The binder covered a surface made of a helix, a neighbouring strand and the loops around them, on a bacterial radical SAM protein. The binder itself was a minibinder of 91 residues. All structures here were modelled, and every binding outcome was a computational estimate from the modelled interface, with nothing measured in the laboratory.

Target sequence: MIDVELGPIRPPSEHQSLLLRLTRGCSWNRCFFCGLYKGMRFSVRSTEEVIDDIKKYAAYYGERASFFKSCFLQDGDAFNIPAKDLLSILHTLKKYFPALQAVTTYARCDSILKKTENELQALCEAGLNHLYRGIETGSDTILQKINKGITAEQIVKSGLAAKKAGMTLSEFTLLGIGGKSLSEENAIETAKVINAVNPEFIRVHHTAFKPNTKLGRDVEKFP

Starting binder: EELARLEFRIKSFDVDDYDSDGDIEFEIDDDGNIYVRSSEPRIVIADYFEDDGEDYFVIYVFPAKRPIRDEFSFDSDDDDGRRINVYYEYN

Backbone model:
Amino acid sequence: MIDVELGPIRPPSEHQSLLLRLTRGCSWNRCFFCGLYKGMRFSVRSTEEVIDDIKKYAAYYGERASFFKSCFLQDGDAFNIPAKDLLSILHTLKKYFPALQAVTTYARCDSILKKTENELQALCEAGLNHLYRGIETGSDTILQKINKGITAEQIVKSGLAAKKAGMTLSEFTLLGIGGKSLSEENAIETAKVINAVNPEFIRVHHTAFKPNTKLGRDVEKFP
Amino acid sequence: EELARLEFRIKSFDVDDYDSDGDIEFEIDDDGNIYVRSSEPRIVIADYFEDDGEDYFVIYVFPAKRPIRDEFSFDSDDDDGRRINVYYEYN
């Protein structure tokens, strides 16, 4: 049993990744849809605590450290941490887990925009090379309704900044976020954002879905 | 900024009843995974909503500037839940 603090979740693609908790909760935590961290105060673990956890992992795994090809940084916006502290953590990860090919994290658009081009490039070169972004939608109408705290323009600008630094992107969208009345706007505006950013992956997510009937064919074409 | 689009709603499906539309092909495998195939770059957006007591799963297909590696899947949590995966295959 290893004594390392862990967060509640990871993306499915990180199921085999080393998990390292840097922050607790979500830096924004004001979205009307996002309940995962409601009631949890955002806090940042000290760099020394995180480095100590890396050393505990290294001691525990020994030669098996080479099995990890990816490390996922928790929680909802670990990218909020200043670049200097992230670089210290990344340097330590490379020292103890030299087989890592990727360090990954969730990142809010505003957390990306707070970093300079040189800082983003340095983070990517240090191994933090893939960002998961809960954009939800490209519709400013919907973004405002859900109180996401970002705009479509910020999604594009921050995405392009990360890609210019060499990072790859997974963009998460939410099913049903605009309801029937805004479904078409959601699709159109999200496609525009995706075309502008050109992310490597697009992922669809929802908080709950339990269909009562078998899905079948009901194909409609719109002009 | 002209966007050409083709919208489909898939409310329910059977693999054998599936039709394609022009250069966009849809396939639904035995596990319920949906494949969108095209000879041109596409952006595929899935959505879901209830209308009048019925559930709709809708797939919108848009032109893309260039090929994007898309793999659409959704679940409720990391380790749990039923999901409908939508895969885009560019040829």
């Amino acid at each position: 049993m290893i004594d390392v603090e862990l967060g509640p979740i990871r993306p499915p693609s990180e199921h085999q990744s080393l998990l390292l908790r840097l922050t607790r909760g979500c830096s924004w935590n004001r979205c009307f849809f996002c309940g995962l961290y409601k009631g949890m105060r955002f806090s940042v673990r000290s760099t020394e605590e995180v480095i100590d956890d890396i050393k505990k992992y290294a001691a525990y795994y020994g030669e098996r450290a080479s099995f990890f090809k990816s490390c996922f940084l928790q929680d909802g916006d670990a990218f909020n941490i200043p670049a200097k502290d992230l670089l210290s953590i990344l340097h330590t990860l490379k020292k103890y887990f030299p087989a890592l090919q990727a360090v990954t994290t969730y990142a809010r658009c505003d957390s990306i925009l707070k970093k300079t081009e040189n800082e983003l490039q340095a983070l990517c070169e240090a191994g933090l090379n893939h960002l998961y972004r809960g954009i939800e939608t490209g519709s400013d109408t919907i973004l405002q309704k859900i109180n996401k705290g970002i705009t479509a323009e910020q999604i594009v600008k921050s995405g392009l900044a990360a890609k210019k630094a060499g990072m790859t992107l997974s963009e998460f969208t939410l099913l049903g976020i605009g309801g029937k009345s805004l479904s078409e706007e959601n699709a159109i505006e999200t496609a525009k954002v995706i075309n502008a950013v050109n992310p490597e992956f697009i992922r669809v997510h929802h908080t709950a879905f339990k269909p009562n009937t078998k899905l079948g064919r009901d194909v409609e074409k719109f002009p | 900024e002209e966007l050409a689009r083709l919208e489909f709603r898939i409310k329910s499906f059977d693999v054998d009843d599936y039709d394609s539309d022009g250069d966009i092909e849809f396939e639904i495998d035995d596990d319920g995974n949906i494949y969108v195939r095209s000879s041109e770059p596409r952006i595929v957006i899935a959505d879901y909503f209830e209308d009048d007591g019925e559930d709709y799963f809708v797939i919108y297909v848009f032109p893309a500037k260039r090929p994007i590696r898309d793999e659409f899947s959704f679940d409720s949590d990391d380790d749990d839940g039923r999901r409908i995966n939508v895969y885009y295959e560019y040829n």

The target's helix ran through Ser183 to Asn195 and its strand through Ile202 to His205. In the starting model, the binder's Ile43, Ile45, Tyr60 and Phe62 lay against the helix, around the small side chains of Ala187 and Ala191. The binder's Phe49 and Asp51 met the target's Lys180, while a long binder loop followed the strand toward Leu175 and His206. Throughout, residues numbered below 100 belong to the binder and higher ones to the target. Each trial was built on the current lead, the best design up to that point.

Trial 1 made the swaps Glu1Gln and Glu7Phe, and predicted binding was about the same. Residue 1 only grazed the target's Lys192 as glutamate, and Ile188 and Lys192 as glutamine. Residue 7 had no lasting contact in either form. The pose shifted and brought the binder's Phe57 onto Leu175, but the starting design remained the current lead.

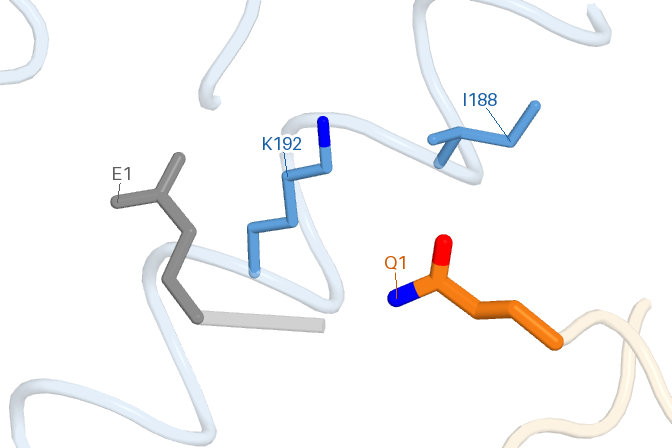
Glu1Gln near the target's Ile188 and Lys192, with the old binder overlaid on the new pose and the old side chain in gray, the new one in orange and target residues in blue. Throughout, dashed lines are the polar contacts of just the one model drawn; the text goes by what most predictions agree on, which may be fewer bonds.

Trial 2 paired Arg9Glu with Arg69Lys and left predicted affinity essentially unchanged. The charge reversal at position 9 took place away from any stable contact. Arg69 had brushed the target's Glu200 to Ile202, whereas Lys69 rested on Phe201 and made backbone hydrogen bonds with Glu200 and Ile202. In the shifted pose the binder's Phe74 left Leu175, so gain and loss may have cancelled. Neither swap was kept.

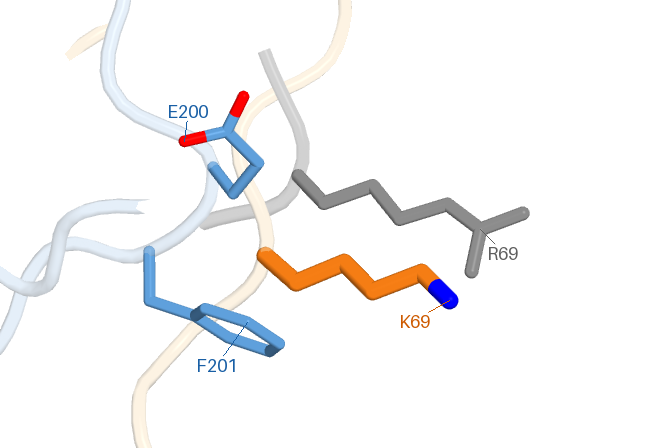
Arg69Lys beside the target's Glu200 and Phe201.

Trial 3 combined Glu2Ile, Phe49Tyr, Ile68Met and Ser73Asp, which together were predicted to stabilize the complex. Glu2 had made no lasting contact, but Ile2 lay against the target's Glu184 and Ile188. That plausibly added nonpolar burial while removing a negative charge near Glu184. Tyr49 kept the ring's contacts with Gly179, Lys180 and Ser183, and Met68 reached Pro199 as well as Ile202. Asp73, like the serine before it, only skimmed the strand. The pose also moved, and no single swap could be credited. All four were carried forward in the new current lead.

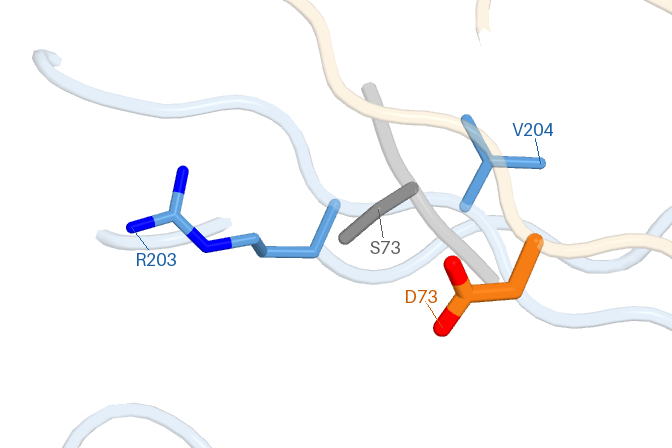
Ser73Asp next to the target's Arg203 and Val204.

In trial 4, Tyr49Arg and Lys65Leu made predicted binding much weaker. Tyr49 had covered the target's Gly179, Lys180 and Ser183, but Arg49 touched only Lys180. A flat ring can lie over a glycine and the aliphatic stem of a lysine, whereas arginine is more flexible and brings like charges together. Leu65 kept its backbone hydrogen bond and packing with Asn195 but lost the bond that the lysine had made to that residue's backbone. Either swap could have contributed, and both were discarded.

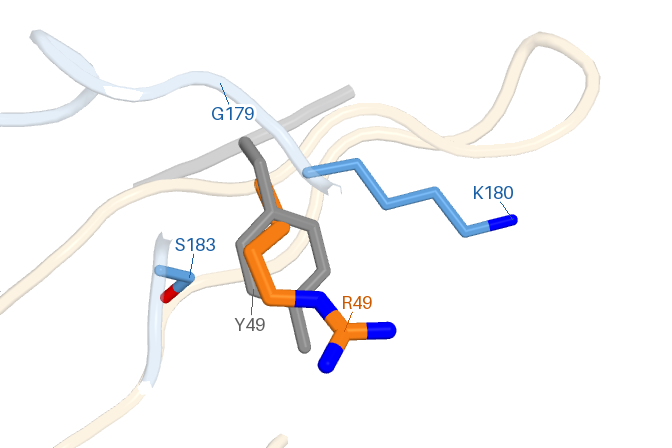
Tyr49Arg with the target's Gly179, Lys180 and Ser183.

Trial 5 brought in Ile43Leu, Ala46Gly, Arg66Lys and Phe72Leu, with little net effect on predicted binding. Leu43 held the target's Ala191 and Ile194 but let go of Asn195, as did Lys65 in the shifted pose. Residue 46 stayed at the fringe of Leu175. Lys66 still lay on Asn198 but lacked the arginine's hydrogen bonds to it and to the Pro199 backbone, and Leu72 gave up the ring's contact with Val204. The contacts did not explain why these losses cost so little. The current lead stayed in place.

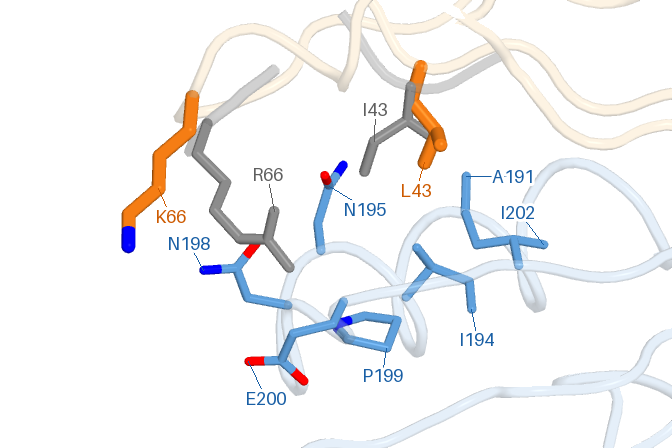
Ile43Leu and Arg66Lys, with target residues including Ala191, Ile194, Asn195, Asn198 and Pro199.

Trial 6 tested Ile43Leu with Asp70Pro, and predicted affinity was higher. Leu43 again sat on the target's Ala191 and Ile194. Asp70 had hardly reached Ile202, while Pro70 settled against it. Proline offers a nonpolar ring and restricts the backbone, either of which might suit a loop lying along a strand. However, the pose shifted too, separating Ile45 from Thr190 and Lys65 from Asn195, so the gain could not be assigned to one contact. Both swaps entered the current lead.

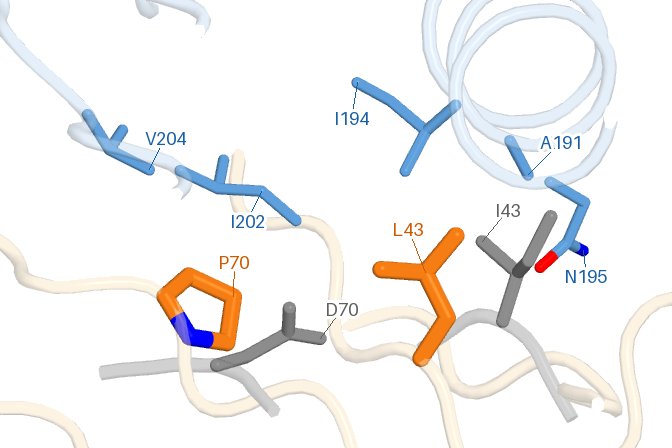
Ile43Leu and Asp70Pro with the target's Ala191, Ile194, Asn195, Ile202 and Val204.

The swaps of trial 7, Ile2Thr, Tyr49Val, Asp55Thr and Phe62Ser, were predicted to destabilize the complex severely. Thr2 lost the target's Glu184 and Ile188, and Val49 retained only Lys180. Phe62 had spanned Ala187, Ile188 and Ala191, whereas Ser62 scarcely reached Ala191. Position 55 stayed out of contact. Alanines leave room on a helix face for a large partner, so shrinking the binder's side chains probably left this surface poorly covered. New contacts from Leu3, Ile45 and Tyr48 in the shifted pose did not compensate, and the set was dropped.

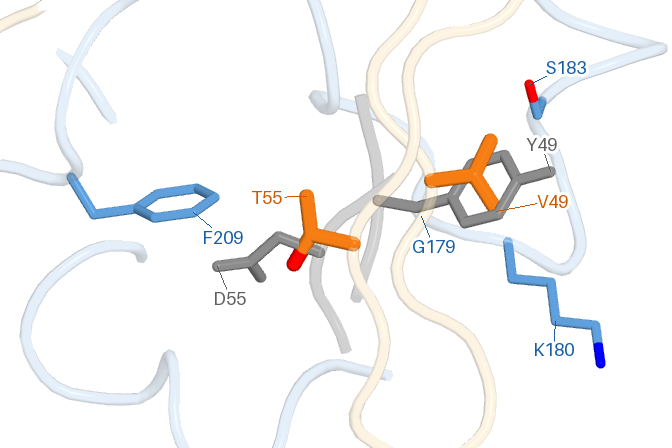
Tyr49Val and Asp55Thr with the target's Gly179, Lys180, Ser183 and Phe209.

Trial 8 introduced Phe57Asp and Pro70Val, a pair expected to hurt binding. Phe57 had rested on the target's Leu175, and Asp57 made no lasting contact. Val70 still lay on Ile202, and the binder's Arg69 even gained contacts with Phe201 and Ile202. Placing a charge where a nonpolar group had been was therefore the likelier cause, although the two swaps were not separated. Neither was retained.

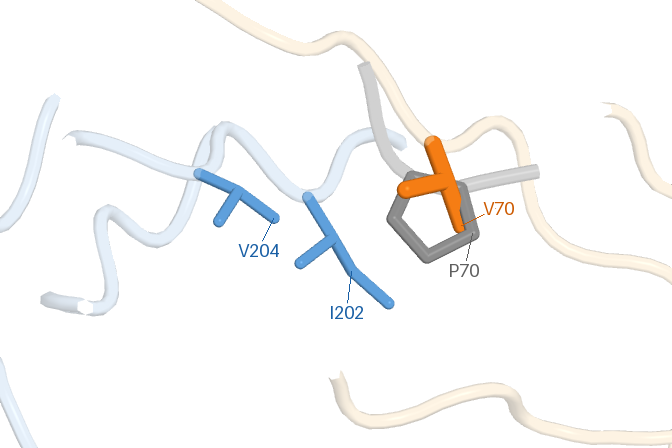
Pro70Val beside the target's Ile202 and Val204.

For Glu1Asp and Asp75Trp, in trial 9, predicted binding hardly moved. Residue 1 was out of contact before and after. Asp75 had grazed the target's His206, and the much larger tryptophan found no stable partner. Bulk without a surface to bury apparently offered nothing, and the current lead was unchanged.

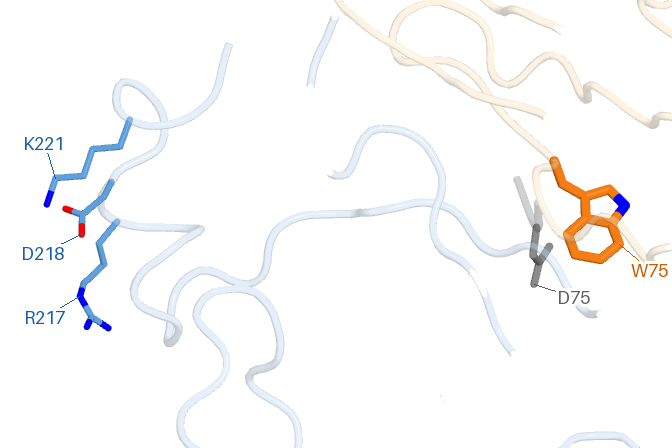
Asp75Trp with the target's Arg217, Asp218 and Lys221.

Trial 10 restored two starting residues through Pro70Asp and Asp73Ser, and predicted affinity was similar. In the current lead, Asp73 by now formed a salt bridge with the target's Arg203, lay against His205 and paired its backbone with Val204. Ser73 did none of this, and in the shifted pose Glu71 also lost its backbone pairing and its salt bridge to Arg203. Asp70 exchanged packing on Ile202 for a hydrogen bond to its backbone. The contacts left the mild outcome unexplained, but it argued against treating either Pro70 or Asp73 as essential. Both nevertheless stayed in the current lead.

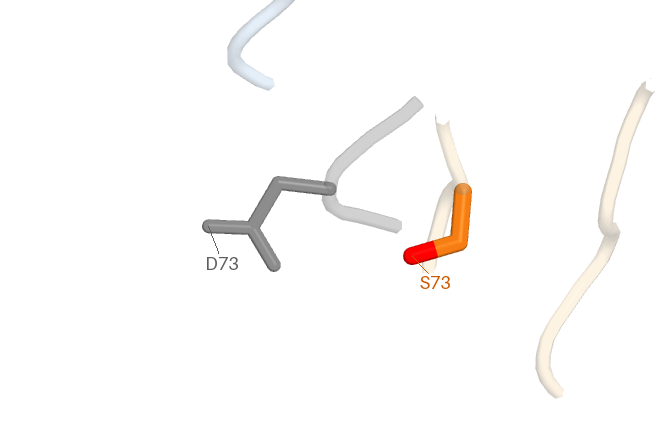
Asp73Ser, with the old binder overlaid on the new pose and no target residue near enough to be drawn.

Trial 11, with Ser12Asn and Met68Ile, was expected neither to help nor to hurt. Position 12 made no lasting contact in either form. Met68 had touched the target's Ile194 and Ile202, and the shorter isoleucine kept only Ile202, which suggested that the extra reach mattered little. The swaps were not adopted.

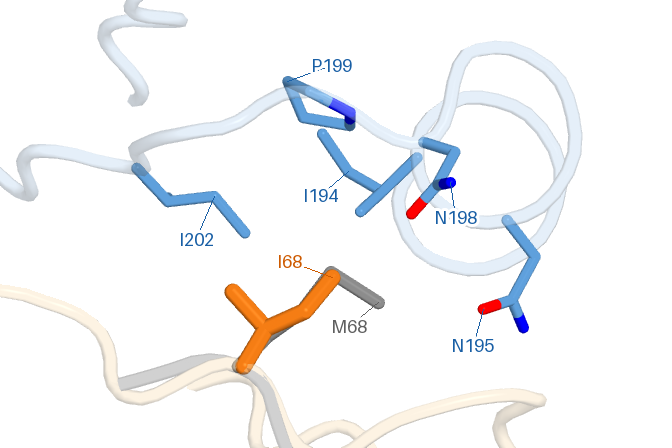
Met68Ile among the target's Ile194, Asn195, Asn198, Pro199 and Ile202.

In trial 12, Phe57Tyr and Tyr60Glu gave lower predicted affinity. The ring at 57 moved from the target's Leu175 to His206. Tyr60 had hydrogen-bonded to Ser183 and lain across Glu184 and Ala187, while Glu60 made only glancing contact with Ser183 and Ala187. The binder's Tyr49 also lost Ser183, though Arg66 gained packing on Asn198. Repulsion between Glu60 and Glu184 was a plausible cost, as was the departure from Leu175. The pair was set aside.

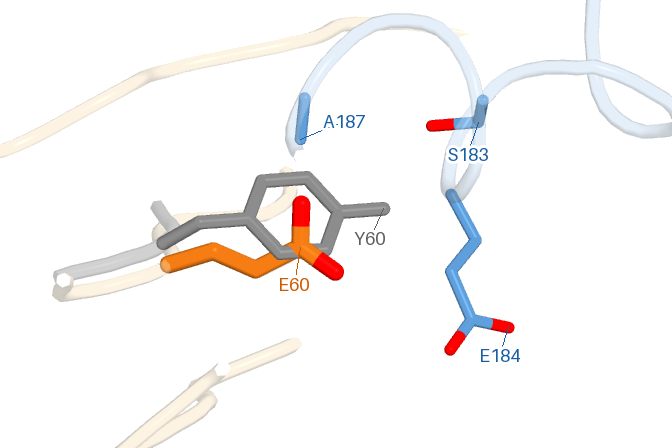
Tyr60Glu facing the target's Ser183, Glu184 and Ala187.

Phe74Leu and Arg82Glu followed in trial 13 and made no clear difference to predicted binding. Phe74 had lain on the target's His206. Leu74 kept that contact, added a backbone hydrogen bond to it and reached Leu175, so an aromatic ring seemed unnecessary here. Position 82 remained away from the interface. The current lead stood.

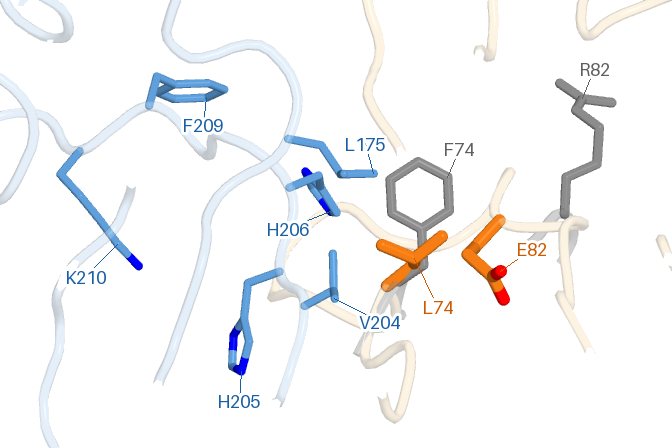
Phe74Leu and Arg82Glu, with target residues including Leu175, Val204, His205 and His206.

Trial 14 made the swaps Arg5Lys, Asp14Ser, Pro70Phe and Ser76Phe, and predicted affinity stayed level. Positions 5, 14 and 76 had no lasting contact before or after. Phe70 lay on the target's Ile202 as proline had, and Tyr60 gained packing on Ser183. Position 70 thus appeared to tolerate very different shapes. None of these swaps was carried forward from this trial.

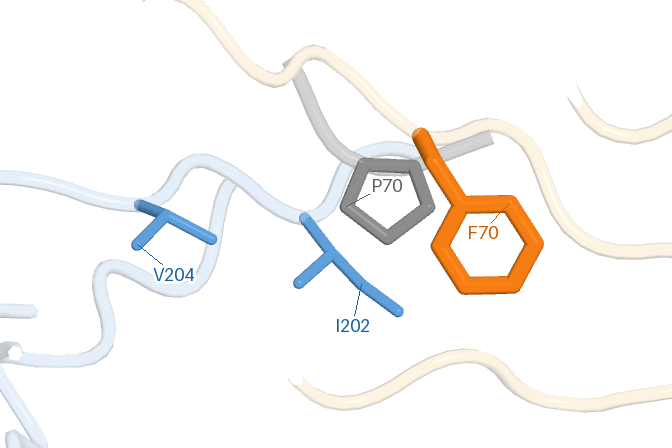
Pro70Phe beside the target's Ile202 and Val204.

With Tyr60Lys and Asp78Glu, trial 15 left the predicted stability of the complex about the same. Lys60 kept the target's Ala187 but lost the hydrogen bond to Ser183 and the packing on Glu184. Tyr49 again lost Ser183, Ile45 gained Ala191, and position 78 stayed out of contact. Since lysine was tolerated despite losses like those of trial 12, charge may have mattered more at position 60 than the hydrogen bond did. The current lead was retained.

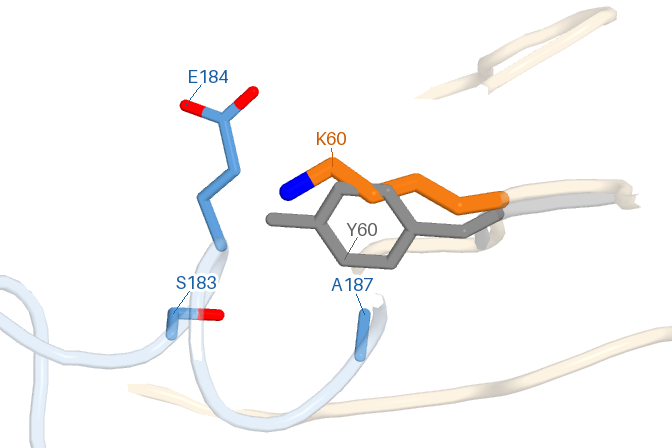
Tyr60Lys facing the target's Ser183, Glu184 and Ala187.

Trial 16 combined Phe57Leu with Ser76Phe, and predicted binding was stronger. Leu57 gave up the target's Leu175, while Phe76 lay against both Leu175 and His206, where serine had made no lasting contact. Ile45 also gained Ala191. Phe76 had found no partner in trial 14, when Phe57 was present, so the smaller leucine may have made room for it. Both swaps were kept.

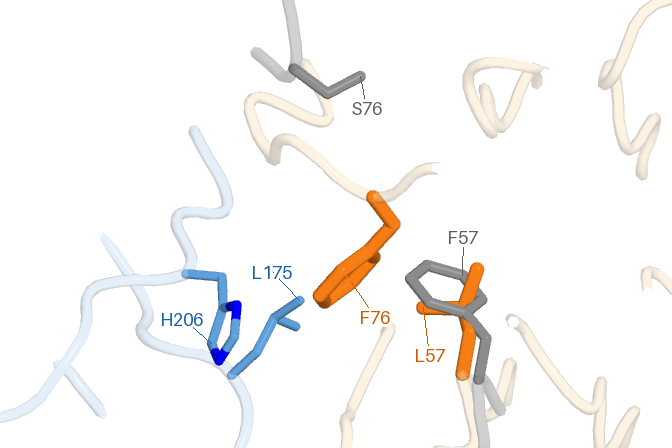
Ser76Phe and Phe57Leu near the target's Leu175 and His206, with the old binder overlaid on the new pose.

That design was the best overall, with a confidently modelled interface and predicted binding far stronger than at the start. It carried Glu2Ile, Ile43Leu, Phe49Tyr, Phe57Leu, Ile68Met, Asp70Pro, Ser73Asp and Ser76Phe.

Final binder: EILARLEFRIKSFDVDDYDSDGDIEFEIDDDGNIYVRSSEPRLVIADYYEDDGEDYLVIYVFPAKRPMRPEFDFDFDDDDGRRINVYYEYN

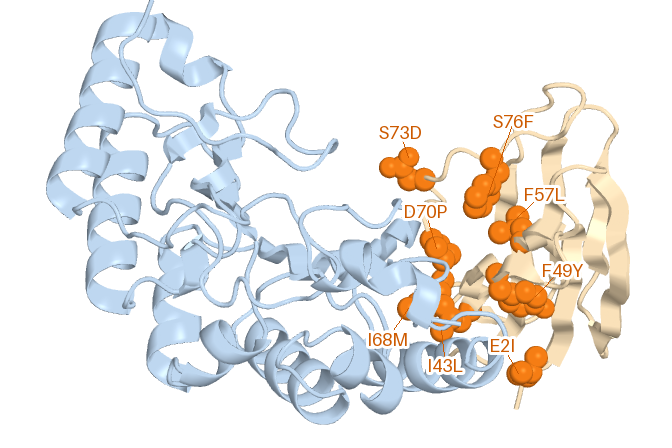
The whole final complex, with the target in pale blue, the binder in pale orange and side chains that differ from the start as orange spheres.

On this target, the predictions favored broad nonpolar cover of the helix around Ala187, Ile188, Ala191 and Ile194, supplied by the binder's Ile2, Leu43, Ile45 and Phe62. They also favored an aromatic ring at 49 over Gly179, Lys180 and Ser183, and nonpolar cover of Leu175, finally provided by Phe74 and Phe76. The binder's Asp47 hydrogen-bonded to Gly176, Ser183 and Asn186, and Asp51 paired with Lys180, but neither was varied. Binder residues 68 to 73 followed the target's strand, with nonpolar groups on Ile202 and Val204 and acids by Arg203, and this stretch tolerated considerable change. The predictions argued against shrinking the side chains at 2, 49 and 62 together, against arginine at 49 beside Lys180, and against acids at 57 near Leu175 or at 60 near Glu184, though each warning came from swaps made in combination.